# A minibinder against an LpdD-like protein: interface review

An arginine projects from the start of a target helix, where it meets a phenylalanine and two glutamates of the starting binder. It belongs to an LpdD-like chaperone-like domain-containing protein from Bacillota. The 65-residue minibinder lays its helices 1 and 4 against a site formed mainly by two target helices and their adjoining loops.

Target sequence: MDERIKLTQGTGKTALNYEITPVGKDILILLTGGDAHIGCTAIGDDGRLSSYTPQSHKDDALAIPLAKKVSQNLHCVCTVVAGFHLDDITREEIAEVVANAEQGMTQVLEAIEKN

Starting binder sequence: SPEDRAFLDAFFAFFSYSVEQAERGQDDVAEVAESFDWAKFGQGSPEFAEEFKREITALVKRLFQ

Folding the sequences together gives this model.
Amino acid sequence: MDERIKLTQGTGKTALNYEITPVGKDILILLTGGDAHIGCTAIGDDGRLSSYTPQSHKDDALAIPLAKKVSQNLHCVCTVVAGFHLDDITREEIAEVVANAEQGMTQVLEAIEKN
Amino acid sequence: SPEDRAFLDAFFAFFSYSVEQAERGQDDVAEVAESFDWAKFGQGSPEFAEEFKREITALVKRLFQ
């Protein structure tokens, strides 16, 4: 894979945006949604995890499952930088974000495998 | 609502806890849920704590599968 891939999972305020950049055999991903920023950074190494979450950025932790899953499935290093925030997120919106993230991880893997 | 706020607090706390456990090699979310202090978020209601445990564990499992 030699090209940057961009995809969006979901619609509206709970939509998640992925920007996937190959670095040799390894993968760098920017995951954003809502009020985009730089939050959690997660590194997956064939399923081993390391992460850093800046103070007060708990909802950015979506980076972590993605880094784990991509690195395990592709047997690589995958670094994910996530910046997702919604003011006054509701219980229903959390469920939507989780559904979008679950589906988004599948779409990311499929997109990488096609390229 | 106070119940929605408590649910959100429990969700993010458990998600953070699950990440810590995964970094230590424990990635079975159902097993992680058994060691988490759900009563802290139930607002004095064991019924809310049990509901939060079931619902939030299911959500976080989807992310780690």

Every structure and every effect on binding described here is computed, not measured. Each mutant is made from, and compared with, the best design so far, called the reference.

## 1. Phe12His

Binder Phe12, on helix 1, rests against target Lys58, Asp59 and Ile94. Changing it to histidine improves predicted target engagement. His12 keeps only the Lys58 contact, so a smaller, polar ring probably suits this charged loop better than a hydrophobic one. The mutant becomes the reference.

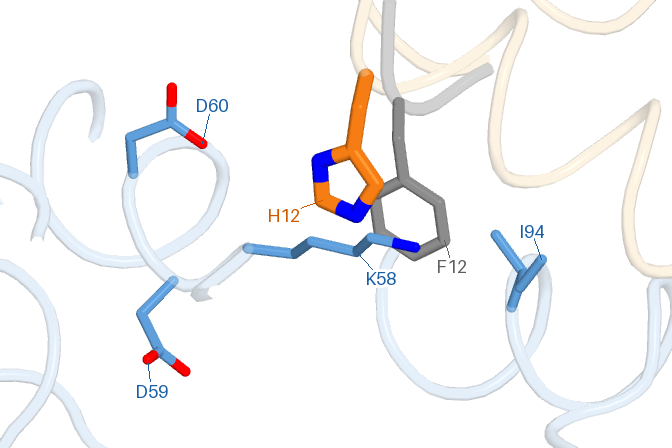
Phe12His, with the old side chain in gray, the new one in orange, and target Lys58, Asp59, Asp60 and Ile94 in blue. In every panel, a dashed line is a polar contact in that particular model; some don't hold up in repeat predictions, and the text doesn't count them.

## 2. Arg62Met

On helix 4, binder Arg62 lies against target Ala99 and forms a salt bridge with Glu102. Against the reference, Arg62Met likely ties on predicted binding and is not kept. Methionine touches both residues and adds target Val98, which may offset the lost charge pair.

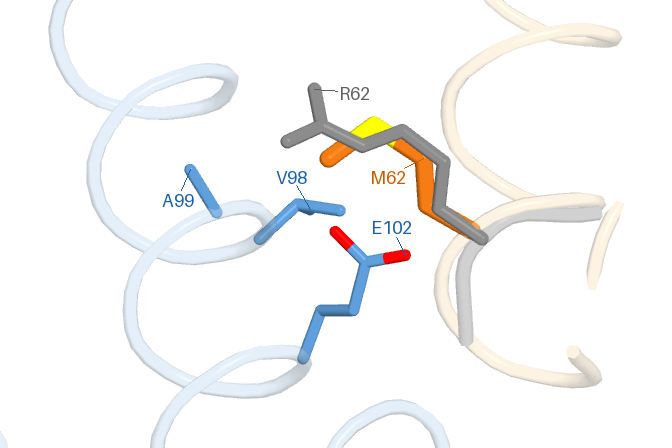
Arg62Met beside target Val98, Ala99 and Glu102.

## 3. Phe11Leu

Binder Phe11 reaches from helix 1 to target Ala61 and Val98. The Phe11Leu mutant has far lower predicted affinity than the reference. Leucine meets only target Ile94, suggesting that it takes the larger ring to span the two target helices.

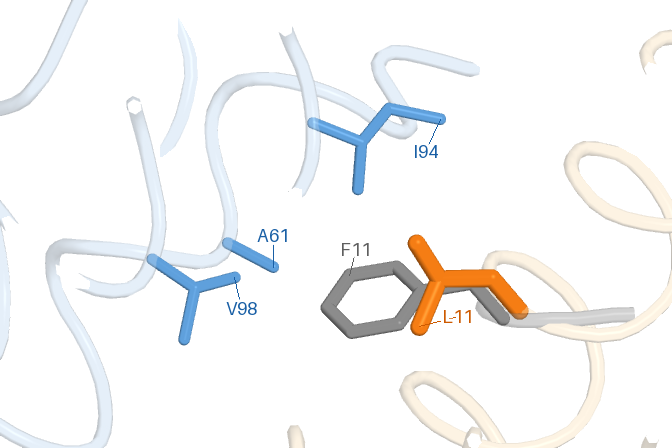
Phe11Leu among target Ala61, Ile94 and Val98.

## 4. Glu55Lys

Binder Glu55, on helix 4, forms a salt bridge with target Arg91. It seems that Glu55Lys, placed in the reference, is unfavorable to modelled binding. Lysine finds no stable partner, and Arg91 also trades a bridge with binder Glu3 for one with Asp4. The probable cost is replacing an attraction with a like charge.

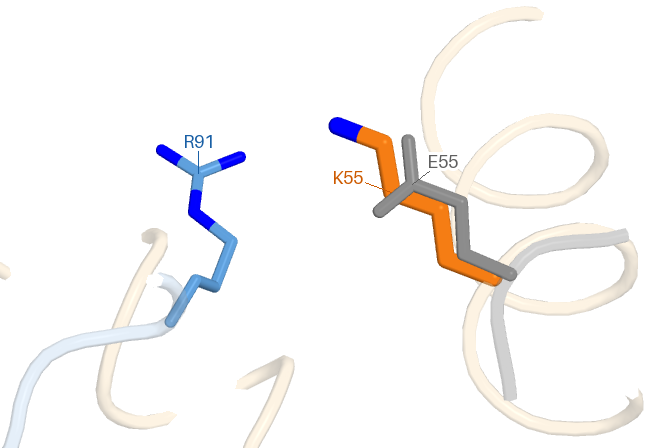
Glu55Lys near target Arg91.

## 5. Leu8Glu

Binder Leu8, on helix 1, touches target Lys58, Ile89 and Ile94. With Leu8Glu, the design is predicted to rank above the reference as a binder. Glutamate still meets both isoleucines, and binder Phe11 gains contact with target Ile94. Its methylene groups may preserve the packing while its carboxylate suits the polar surroundings. The change joins His12 in the reference.

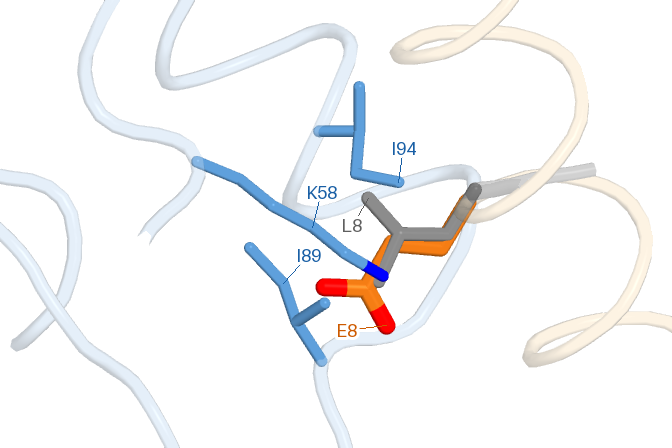
Leu8Glu with target Lys58, Ile89 and Ile94.

## 6. Leu59Met

Binder Leu59, on helix 4, sits against target Ala95 and Val98. The computed effect of Leu59Met is reduced target engagement. Methionine keeps the same partners, but other contacts shift: binder Phe11 leaves target Ala61, and binder Phe15 leaves target Asp60 and Ile64. The longer side chain may disturb how helix 1 sits.

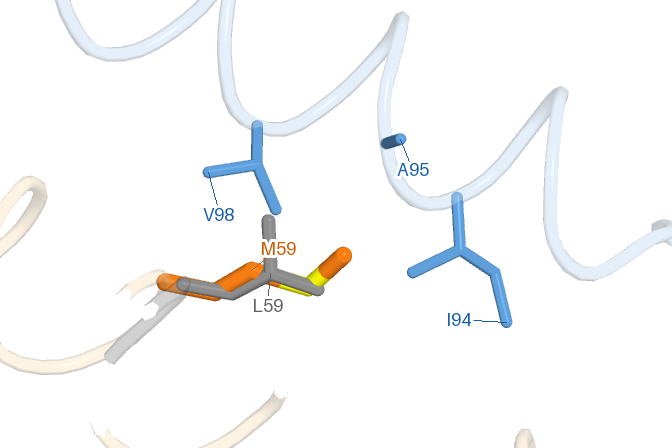
Leu59Met facing target Ile94, Ala95 and Val98.

## 7. Asp4Leu

Early in helix 1, binder Asp4 touches target Thr90 and hydrogen-bonds to the Arg91 backbone, close to the like charge of Glu92. Against the reference, Asp4Leu is predicted to lose heavily on binding. The mutant cannot be placed reliably on the target, so its contacts are unknown. Aspartate may cap the start of the target helix, which a leucine side chain cannot do.

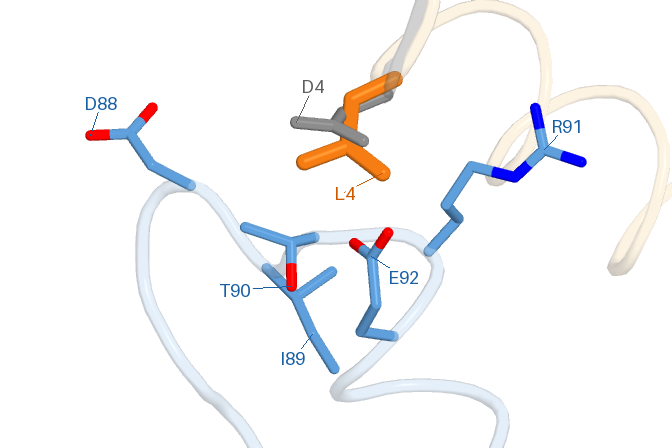
Asp4Leu laid onto the earlier design's pose, with target Asp88, Ile89, Thr90, Arg91 and Glu92.

## 8. Leu63Val

Near the end of helix 4, binder Leu63 contacts target Pro65 and Val98. Predicted affinity for Leu63Val is far lower than for the reference. Valine keeps both partners and adds target Ala101, Glu102 and Met105, so its own contacts do not explain the drop. The shorter, branched residue may reseat the binder, whose Glu8 now approaches the like charge of target Asp59.

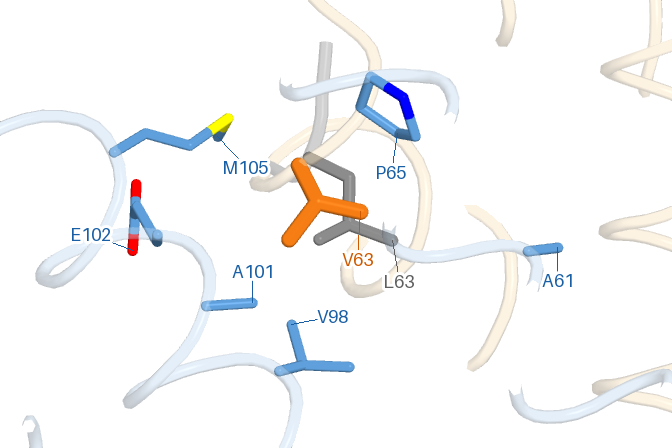
Leu63Val amid target Ala61, Pro65, Val98, Ala101, Glu102 and Met105.

## 9. Val19Asp

Binder Val19, on helix 1, leans on target Ile64. In the model, Val19Asp appears unfavorable to binding. Aspartate stays against Ile64, where shielding a charge from water is probably costly. Binder Asp9, Phe11 and Phe15 also lose their respective contacts with target Lys58, Ala61 and Asp60, as they do with Leu63Val.

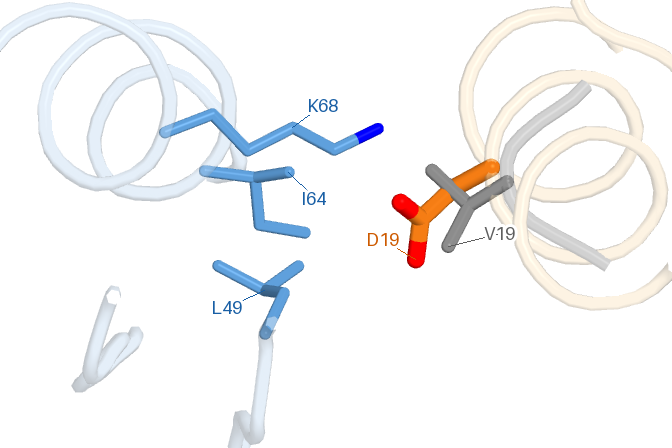
Val19Asp with target Leu49, Ile64 and Lys68.

## 10. Glu55Ile

Here binder Glu55, the salt-bridge partner of target Arg91, becomes isoleucine. With Glu55Ile, the design is expected to rank below the reference as a binder. Isoleucine only grazes Arg91. Since neutral and positive replacements both fall short, the missing salt bridge is the likeliest shared cause.

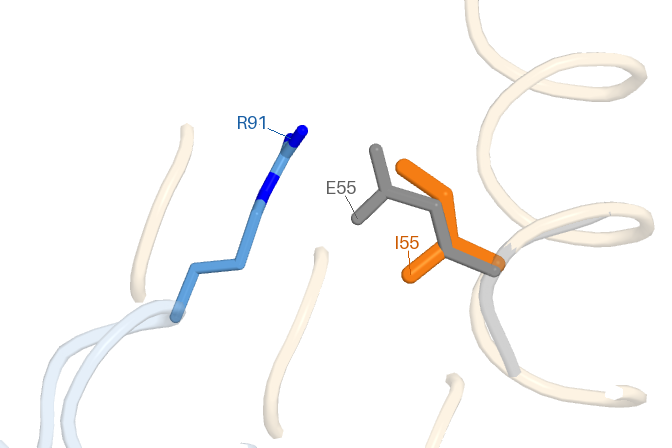
Glu55Ile beside target Arg91.

## 11. His12Met

In the current reference, binder His12 rests on target Lys58 and hydrogen-bonds to its backbone. His12Met reduces predicted target engagement. Methionine moves to target Asp59 and gives up the hydrogen bond. Together with the phenylalanine comparison, this suggests that the loop prefers a polar partner.

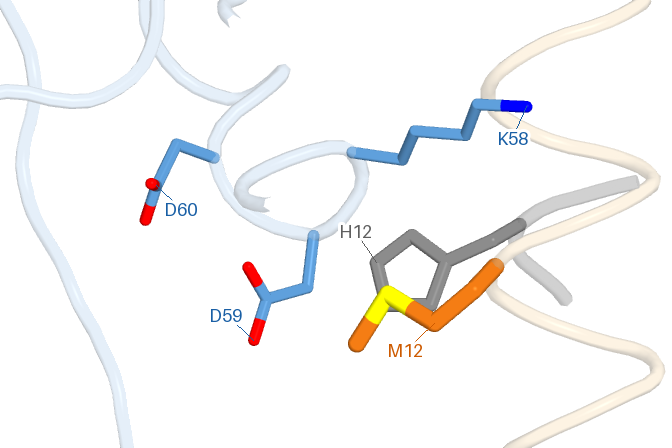
His12Met alongside target Lys58, Asp59 and Asp60.

## 12. Arg62Asp

This change reverses the charge of binder Arg62, which touches target Ala99 and pairs with Glu102. Against the reference, Arg62Asp loses by a wide margin on computed binding. Aspartate leaves Ala99 and sits against Glu102, so repulsion probably compounds the loss of packing.

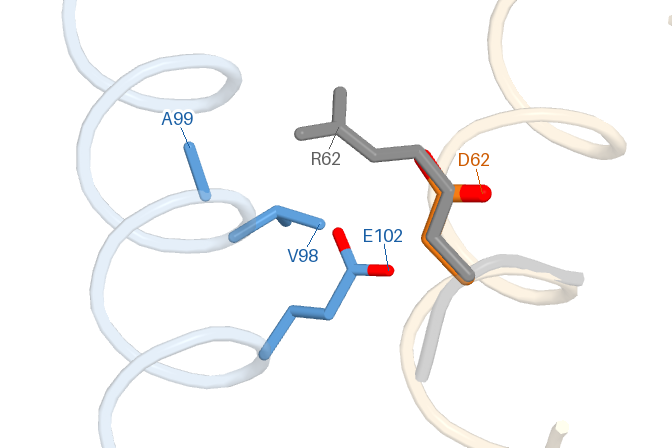
Arg62Asp facing target Val98, Ala99 and Glu102.

## 13. Arg62Gly

Glycine removes the side chain that binder Arg62 extends toward target Ala99 and Glu102. The mutant's predicted affinity is lower than the reference's. Gly62 scarcely reaches Glu102 and may also loosen helix 4. Given the tie with methionine, a long side chain that packs seems more important here than positive charge.

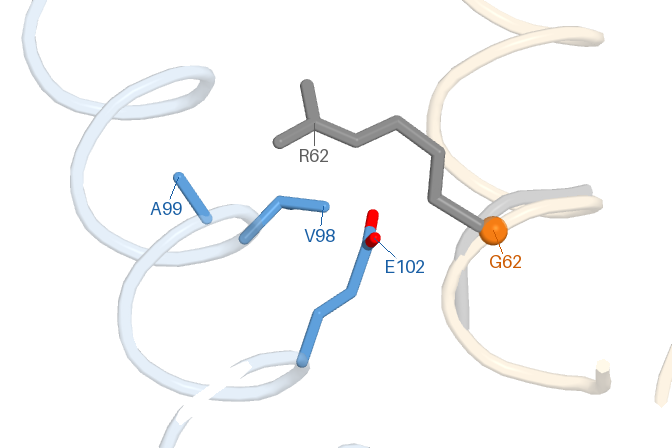
Arg62Gly near target Val98, Ala99 and Glu102.

## 14. Phe15Glu

Binder Phe15, on helix 1, covers target Asp60, Ala61, Ile64 and Pro65. Placed in the reference, Phe15Glu seems strongly unfavorable to modelled binding. Glutamate retains only Ala61, and binder Asp9 and His12 lose contacts with target Lys58. A carboxylate is presumably a poor substitute for a broad ring on this largely nonpolar patch.

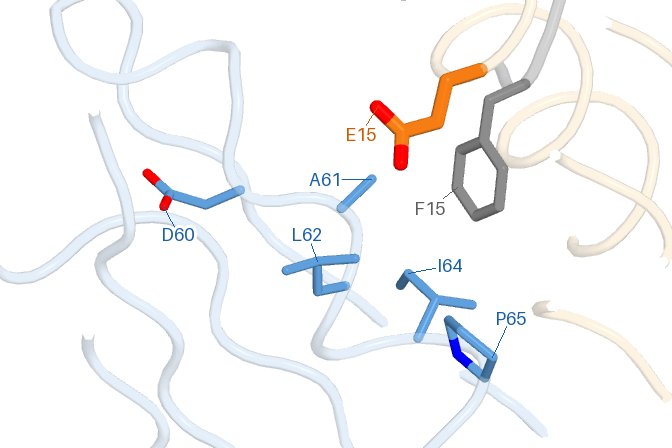
Phe15Glu over target Asp60, Ala61, Leu62, Ile64 and Pro65.

## 15. Glu8Asp

Binder Glu8 lies against target Ile89 and Ile94, and aspartate shortens it by one methylene group. With Glu8Asp, the design likely ranks below the reference in predicted binding. Both partners remain, so the contacts offer no explanation, though negative charge alone appears insufficient.

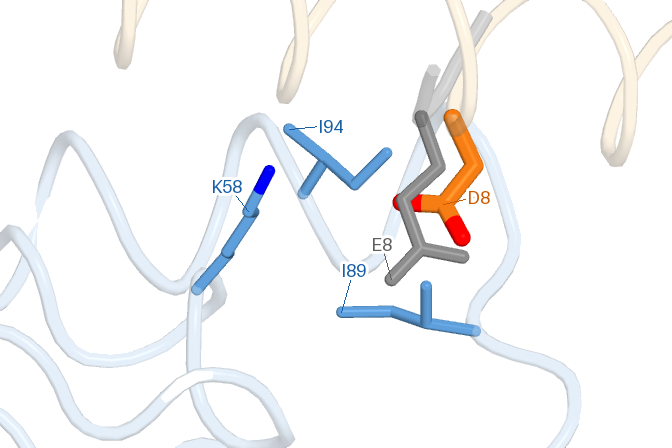
Glu8Asp with target Lys58, Ile89 and Ile94.

## 16. Ser16His

Binder Ser16, on helix 1, hydrogen-bonds to target Asp60. Ser16His leaves predicted target engagement comparable to the reference, and serine stays. Histidine merely brushes Asp60, which suggests that the hydrogen bond contributes little.

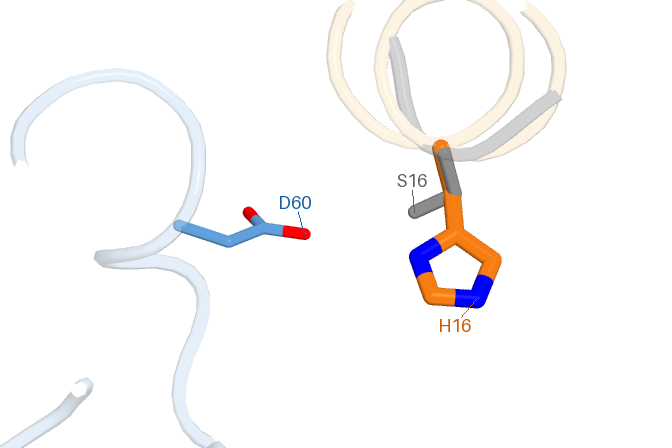
Ser16His beside target Asp60.

## 17. Phe15Asp

Aspartate replaces the binder ring that covers target Asp60, Ala61, Ile64 and Pro65. Against the reference, Phe15Asp is expected to lose heavily on binding. Like glutamate, it reaches only Ala61, and binder Asp9 loses its bridge to target Lys58. Both acids probably fall short by uncovering a nonpolar surface and placing a charge beside it.

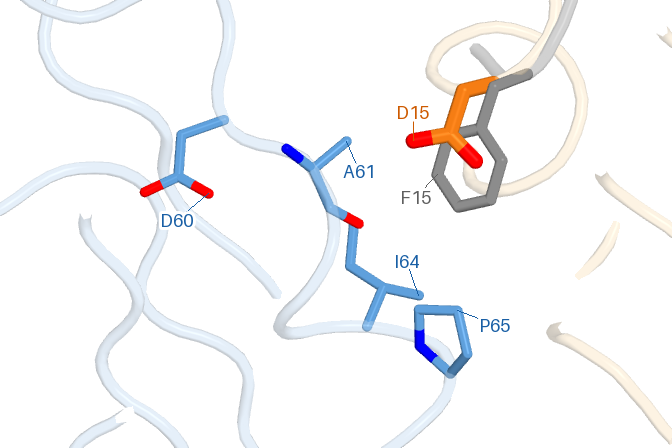
Phe15Asp over target Asp60, Ala61, Ile64 and Pro65.

## 18. Glu8Ile

This change makes binder Glu8, beside target Ile89 and Ile94, hydrophobic. The Glu8Ile mutant has lower computed affinity than the reference. Isoleucine keeps both partners and adds target Thr90. Meanwhile, binder Asp4 leaves Thr90 and exchanges its hydrogen bond to the target Arg91 backbone for a salt bridge. The branched side chain may be dislodging that neighbor.

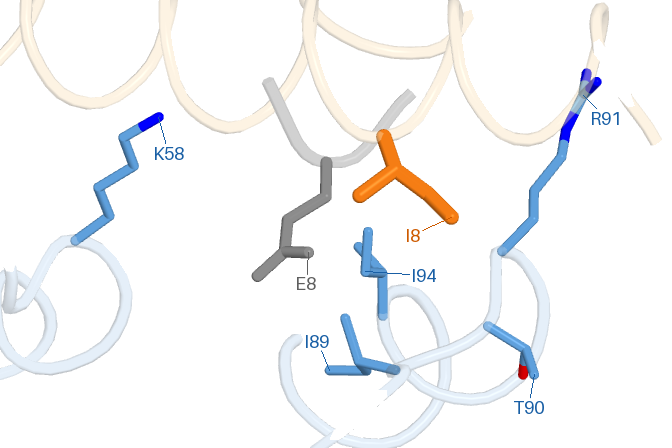
Glu8Ile among target Lys58, Ile89, Thr90, Arg91 and Ile94.

## The resulting design

The best design of the series carries Phe12His and Leu8Glu. It ranks far above the start in predicted binding, and its interface is modelled with confidence.

Final binder sequence: SPEDRAFEDAFHAFFSYSVEQAERGQDDVAEVAESFDWAKFGQGSPEFAEEFKREITALVKRLFQ

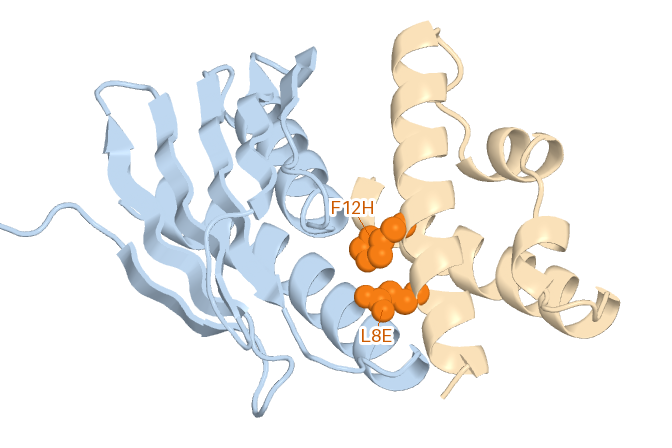
The whole complex, with the target in pale blue, the binder in pale orange, and the side chains changed by Leu8Glu and Phe12His as orange spheres.

## What this target wants from a binder

The predictions favor a closely fitted hydrophobic center. On helix 1, that means aromatic Phe11 spanning target Ala61, Ile94 and Val98, aromatic Phe15 over target Ala61, Ile64 and Pro65, and nonpolar Val19 against target Ile64. On helix 4, it means Leu59 against target Ala95 and Val98, and Leu63 against target Pro65 and Val98. Shape appears to matter, since even the conservative Phe11Leu, Leu59Met and Leu63Val rank lower.

Around that center, the predictions favor specific polar residues on the binder: Asp4 at the backbone of target Arg91, Glu55 pairing with that arginine's charge, and His12 at target Lys58. At binder position 8, glutamate outranks leucine, isoleucine and aspartate. Binder position 62 suits a long side chain, either arginine or methionine, over target Ala99 and Glu102, while binder position 16 accepts serine or histidine.

The predictions argue against acids at binder positions 15, 19 and 62, glycine at 62, lysine at 55, and hydrophobic replacements at 4, 8, 12 and 55.